# Reading side-chain swaps in a nanobody interface

The target is a secretion system C-terminal sorting domain-containing protein from an unclassified Mangrovimonas.

Target sequence, possibly a single domain: MENNQIDLAKITYSKFSKELKVKASQGTNLKNVSVYNVLGQRILNKTRLNSNETSLIFSRVENQSYVVVIESSEGVFSKIIALNNL

Starting nanobody, numbered sequentially along the chain: QVQLVESGGGLVQAGDSLRLSCAASGLTSDSYVLGWFRQAPGREREFVASIMVKFNVTYGTDSVKGRFAISRDNAKNTMYLQMNSLKPEDTAVYYCAAWPLGGPYRDYGYWGQGTQVTVSS

Every structure and outcome here is computed rather than measured.

## Valine 33 to leucine, tyrosine 59 to isoleucine, proline 104 to serine

Will the target be bound less tightly after these swaps?

Result: No, about equally tightly by prediction, so the start remains the running best. Leu33 settles against target Leu39 and Gly40, and Ile59 trades target Ser65 for Val67. Binder Met52 loses target Val38 and Gly40, so gains and losses may cancel.

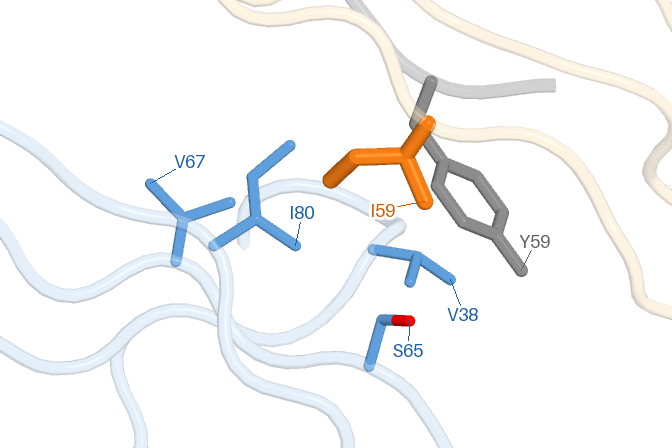
Tyrosine 59 (gray) to isoleucine (orange), with target Val38, Ser65, Val67 and Ile80 in blue. In every panel, a dashed line is a polar contact in that particular model; the text goes by what most predictions agree on, which may be fewer bonds.

## Serine 50 to alanine, methionine 52 to valine, tyrosine 105 to aspartate

Would this variant tighten or loosen the grip on the target?

Result: Loosen it greatly, the prediction suggests, with no reliable bound structure. Alanine lacks the hydroxyl that hydrogen-bonds to target Val38's backbone, and aspartate brings charge toward the target's hydrophobic Leu39. Either could hurt.

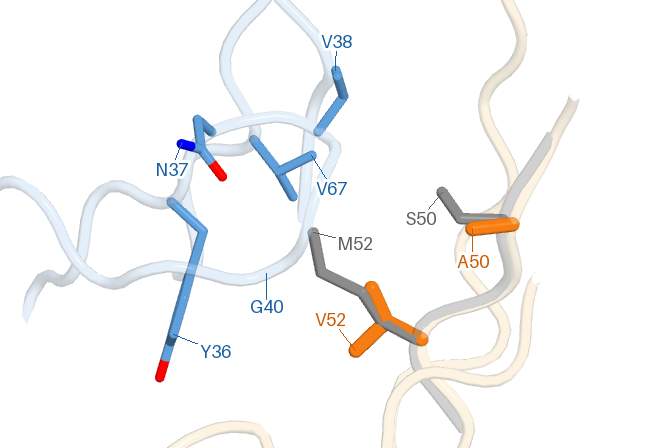
Methionine 52 to valine and serine 50 to alanine, overlaid on the earlier pose near target Tyr36, Val38 and Val67.

## Phenylalanine 55 to serine, tyrosine 59 to arginine, leucine 101 to isoleucine

What do these swaps do to binding?

Result: They sharply weaken predicted binding and leave the nanobody's placement uncertain. Polar side chains replace the rings covering target Tyr36, Val69 and Val38, probably sacrificing hydrophobic contact.

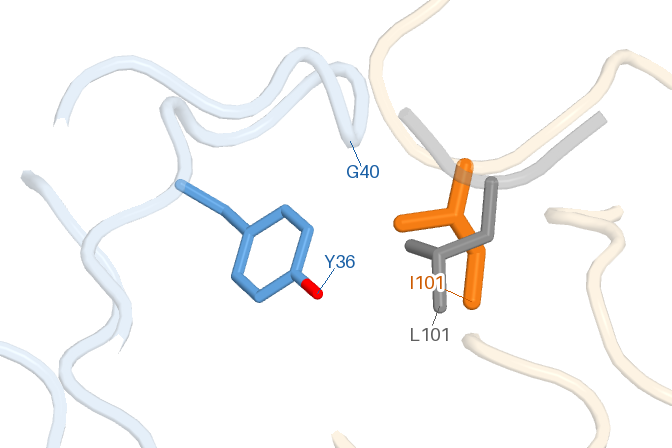
Leucine 101 to isoleucine, overlaid on the earlier pose beside target Tyr36 and Gly40.

## Phenylalanine 55 to methionine, tyrosine 59 to tryptophan, leucine 101 to tyrosine

What happens to binding if we go with this variant?

Result: Predicted binding gets much weaker, and no dependable complex emerges. The larger Trp59 and Tyr101 might crowd target Val38 and Gly40.

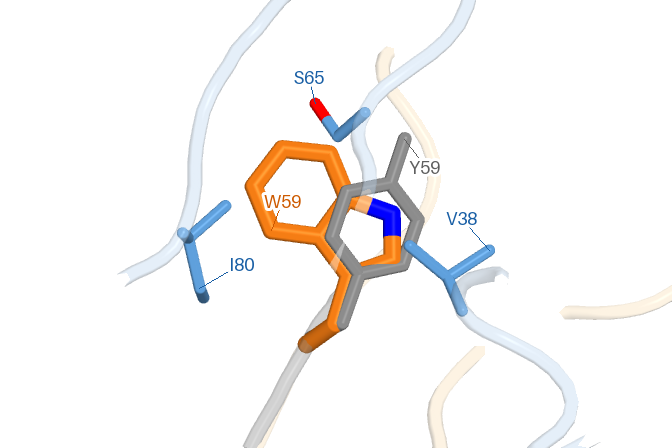
Tyrosine 59 to tryptophan, overlaid on the earlier pose beside target Val38, Ser65 and Ile80.

## Phenylalanine 55 to isoleucine, tyrosine 59 to phenylalanine, glycine 102 to serine

Will this variant hold the target less tightly?

Result: Yes, far less tightly by prediction, with no trustworthy arrangement. In the running best, binder Gly102 hydrogen-bonds backbone to backbone with target Gly40, a close approach that a side chain could disturb.

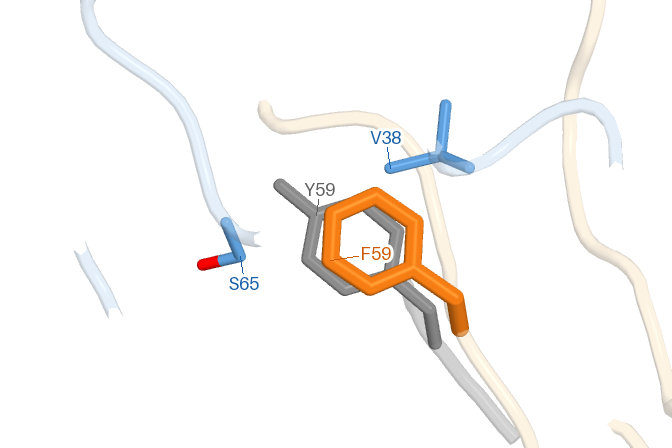
Tyrosine 59 to phenylalanine, with target Val38 and Ser65.

## Glycine 103 to glutamate, tyrosine 105 to phenylalanine, glycine 109 to alanine

Would these swaps tighten or loosen the grip?

Result: Tighten it, as modelled, making this the running best. Phe105 still rests on target Leu39, while binder Gly102 gains a backbone hydrogen bond to target Arg42 and binder Pro104 meets target Gln41. Glu103 and Ala109 make little or no contact, so replacing flexible glycines may instead steady the nanobody's CDR3 loop.

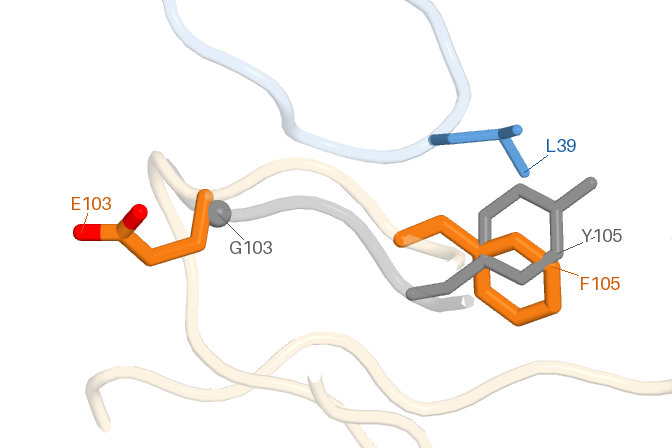
Glycine 103 to glutamate and tyrosine 105 to phenylalanine, with target Leu39.

## Phenylalanine 55 to leucine, tryptophan 99 to methionine, glutamate 103 to aspartate

What does this combination do to binding?

Result: It weakens computed binding severely, leaving the contacts uncertain. Possible causes include losing the ring against target Tyr36 and Val69, or binder Trp99's hydrogen bond to target Leu39's backbone.

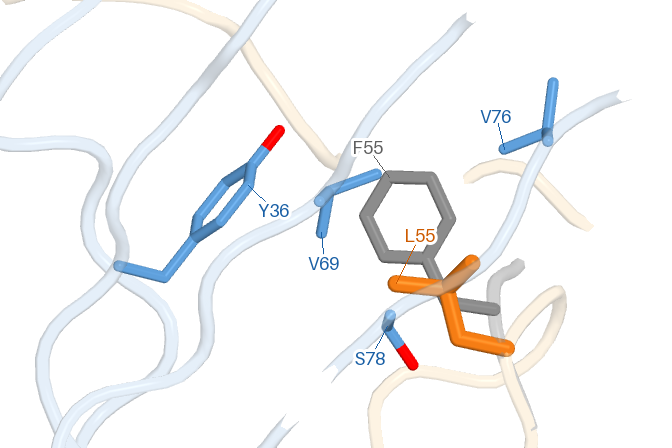
Phenylalanine 55 to leucine, with target Tyr36, Val69, Val76 and Ser78.

## Glutamate 103 to serine, phenylalanine 105 to tyrosine, arginine 106 to leucine

What happens to binding with these swaps?

Result: Predicted binding gets weaker. Tyr105 leaves target Leu39, and binder Gly102 loses its bond to target Arg42. Binder Pro104 exchanges packing for a backbone hydrogen bond to target Gln41, apparently too little compensation.

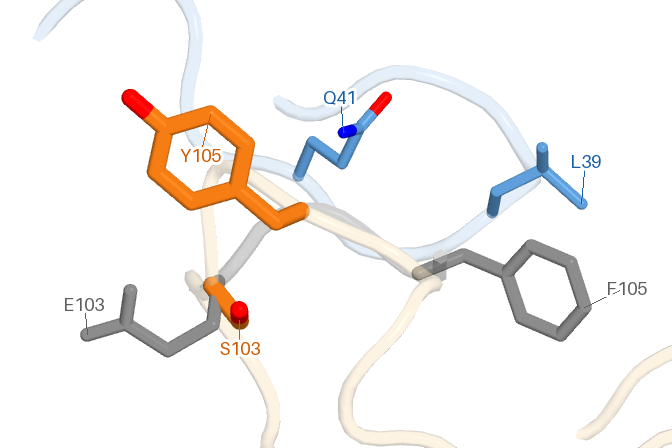
Glutamate 103 to serine and phenylalanine 105 to tyrosine, with target Leu39 and Gln41.

## Methionine 52 to isoleucine, tryptophan 99 to glycine, glutamate 103 to glycine

Will the target be held less tightly after these swaps?

Result: Yes, the expected hold is far weaker, and no convincing complex forms. The added glycines may make CDR3 too flexible to sit against the target's Leu39 loop.

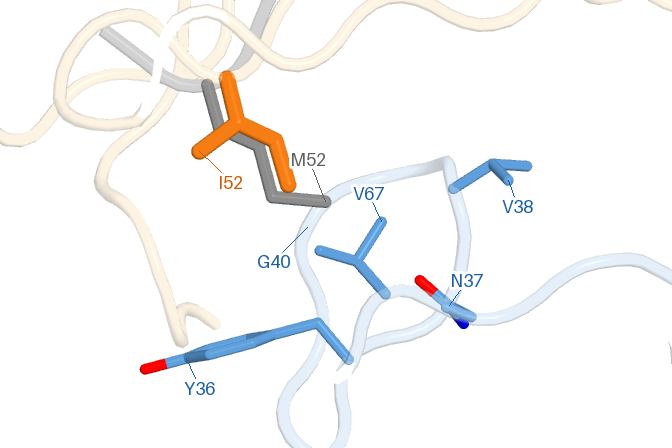
Methionine 52 to isoleucine, with target Tyr36, Val38, Gly40 and Val67.

## Serine 50 to lysine, threonine 58 to phenylalanine, tyrosine 59 to serine

Would this combination tighten or loosen the grip?

Result: Loosen it considerably, by prediction. Lys50 keeps the hydrogen bond to target Val38's backbone, but Ser59 gives up target Val38 and Ser65 for Ile80, which binder Val57 loses. Removing a ring and adding charge beside a hydrophobic patch may both be costly.

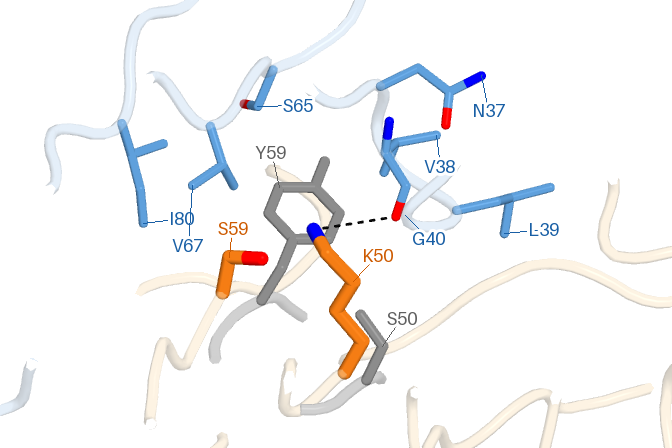
Serine 50 to lysine and tyrosine 59 to serine, with target Val38, Ser65 and Ile80.

## Tyrosine 59 to leucine, tryptophan 99 to leucine, leucine 101 to alanine

What do these swaps do to binding?

Result: They greatly weaken modelled binding. The nanobody shifts, Ala101 no longer reaches target Tyr36 or Gly40, and the hydrogen bonds to target Leu39 and Gly40 disappear. Binder Leu101 may help hold the neighboring backbone in register.

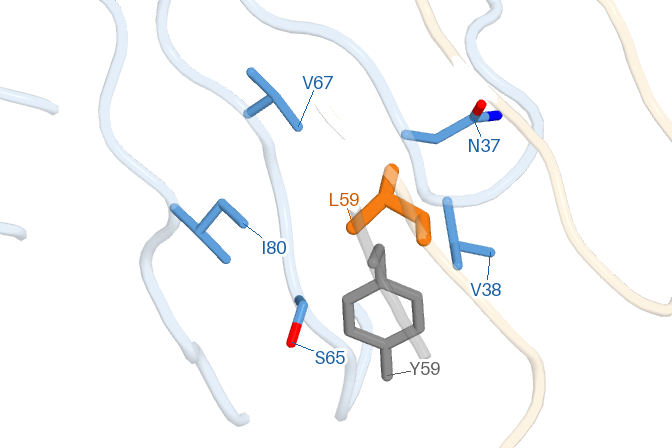
Tyrosine 59 to leucine, with target Val38, Ser65 and Val67.

## Valine 33 to isoleucine, valine 57 to serine, glycine 102 to glutamine

What happens to binding if we take this variant?

Result: Computed binding falls steeply, without a credible docked structure. Serine is probably a poor partner for the target's nonpolar Val67 and Ile80, and glutamine may obstruct backbone pairing with target Gly40 and Arg42.

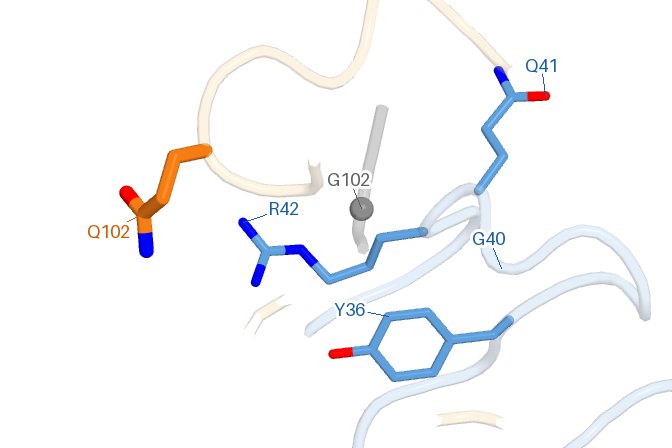
Glycine 102 to glutamine, overlaid on the earlier pose near target Gly40, Gln41 and Arg42.

## Lysine 54 to arginine, phenylalanine 55 to tyrosine, arginine 106 to glutamate

Will this variant bind the target less tightly?

Result: No, predicted binding is about level, and the running best stands. Tyr55 keeps target Tyr36 and Val69 and adds Val76, perhaps offset by lost packing at binder Met52 and Pro104. Arg54 and Glu106 make no lasting contact.

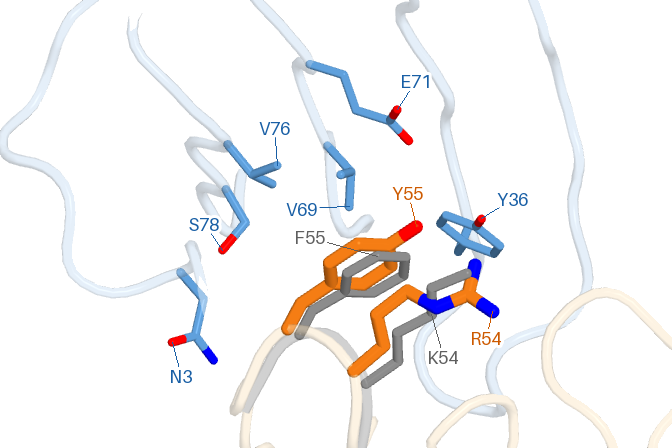
Phenylalanine 55 to tyrosine and lysine 54 to arginine, with target Tyr36, Val69, Glu71 and Val76.

## Valine 33 to isoleucine, leucine 101 to valine, proline 104 to leucine

Would these swaps tighten or loosen the hold?

Result: Loosen it markedly, as computed. Val101 loses target Gly40, though Ile33 now covers it. Leu104 only grazes target Gln41, and binder Gly102's bond to target Arg42 breaks, suggesting a poorer fit along CDR3.

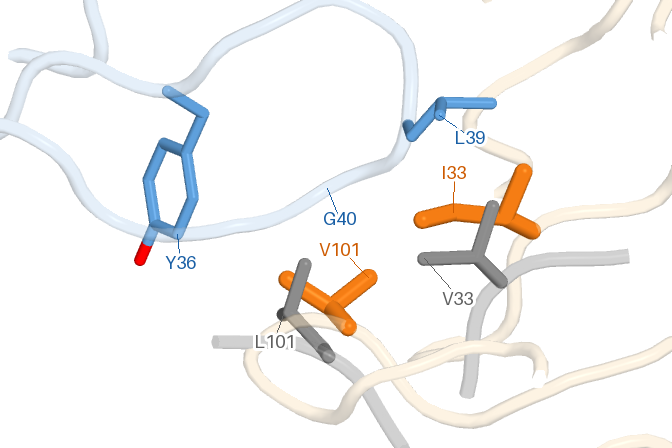
Leucine 101 to valine and valine 33 to isoleucine, with target Tyr36, Leu39 and Gly40.

## Lysine 54 to arginine, phenylalanine 55 to tyrosine, tyrosine 108 to asparagine

What does this set of swaps do to binding?

Result: It strengthens predicted binding and gives a new running best. Tyr55 again reaches target Val76, and this time binder Pro104 stays against target Gln41. Only Arg106 and Asn108 distinguish this from the earlier Tyr55 variant. Neither steadily touches the target, so their effect is presumably indirect.

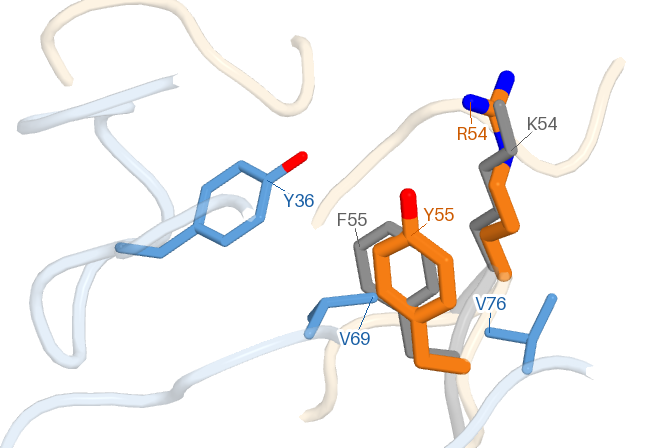
Phenylalanine 55 to tyrosine and lysine 54 to arginine, with target Tyr36, Val69 and Val76.

## Methionine 52 to isoleucine, tryptophan 99 to glycine, arginine 106 to leucine

What happens to binding if we make these swaps?

Result: Predicted binding improves, and the swaps are kept. Ile52 retains target Val67 but loses Tyr36, while Gly99 and Leu106 make no stable contact. Binder Val33 and Phe37 now meet target Leu39, and binder Phe47 reaches target Val38, perhaps using room freed by the tryptophan. The same swaps at 52 and 99 fared badly in an earlier background with Gly103, so context appears to matter.

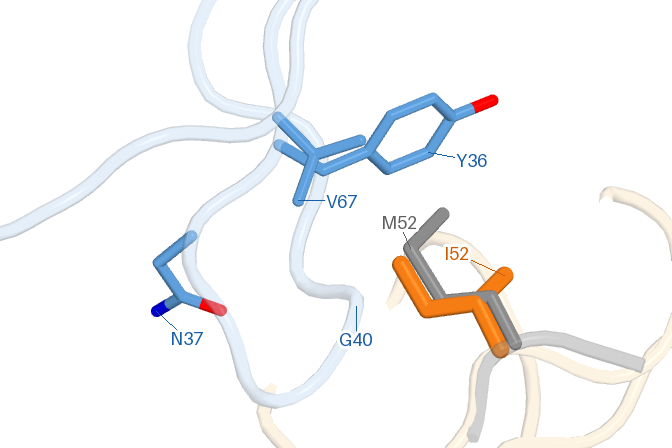
Methionine 52 to isoleucine, with target Tyr36, Asn37, Gly40 and Val67.

## What the target wants from a binder

That last variant is the overall best, with far better predicted binding than the start. It carries Ile52, Arg54, Tyr55, Gly99, Glu103, Phe105, Leu106, Asn108 and Ala109.

Final sequence: QVQLVESGGGLVQAGDSLRLSCAASGLTSDSYVLGWFRQAPGREREFVASIIVRYNVTYGTDSVKGRFAISRDNAKNTMYLQMNSLKPEDTAVYYCAAGPLGEPFLDNAYWGQGTQVTVSS

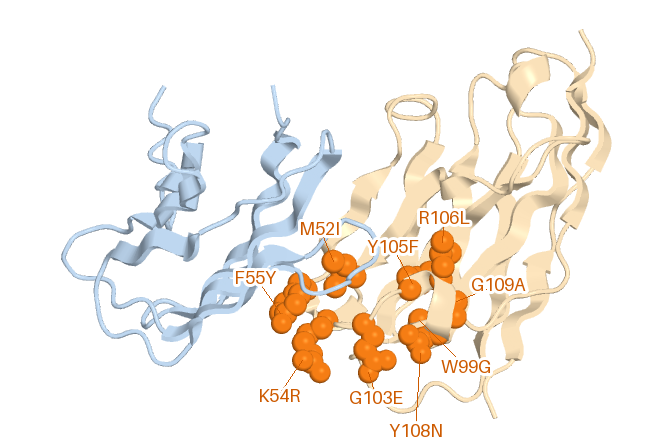
The final complex, with the target pale blue, the binder pale orange and side chains changed from the start as orange spheres.

The predictions favor a hydrophobic cradle for the target's loop residues Val38 and Leu39, built from binder Val33, Phe37, Phe47, Tyr59 and Phe105. Along the target's strands, they favor an aromatic ring at binder position 55 against target Tyr36, Val69 and Val76, and aliphatic side chains at binder 52 and 57 against target Val67.

The hydrogen bonds go to the target's backbone. Here the predictions favor a small hydroxyl at binder 50 and glycine at binder 102, flanked by a full-length Leu101 and by Glu103. Tryptophan at binder 99 is dispensable in a suitable context.

Because the swaps come in groups, single-position lessons remain inferences. With that caution, the predictions argue against giving binder Gly102 a side chain, replacing binder Ser50 or Leu101, or placing charged or small polar residues at binder positions 55, 57, 59 and 105.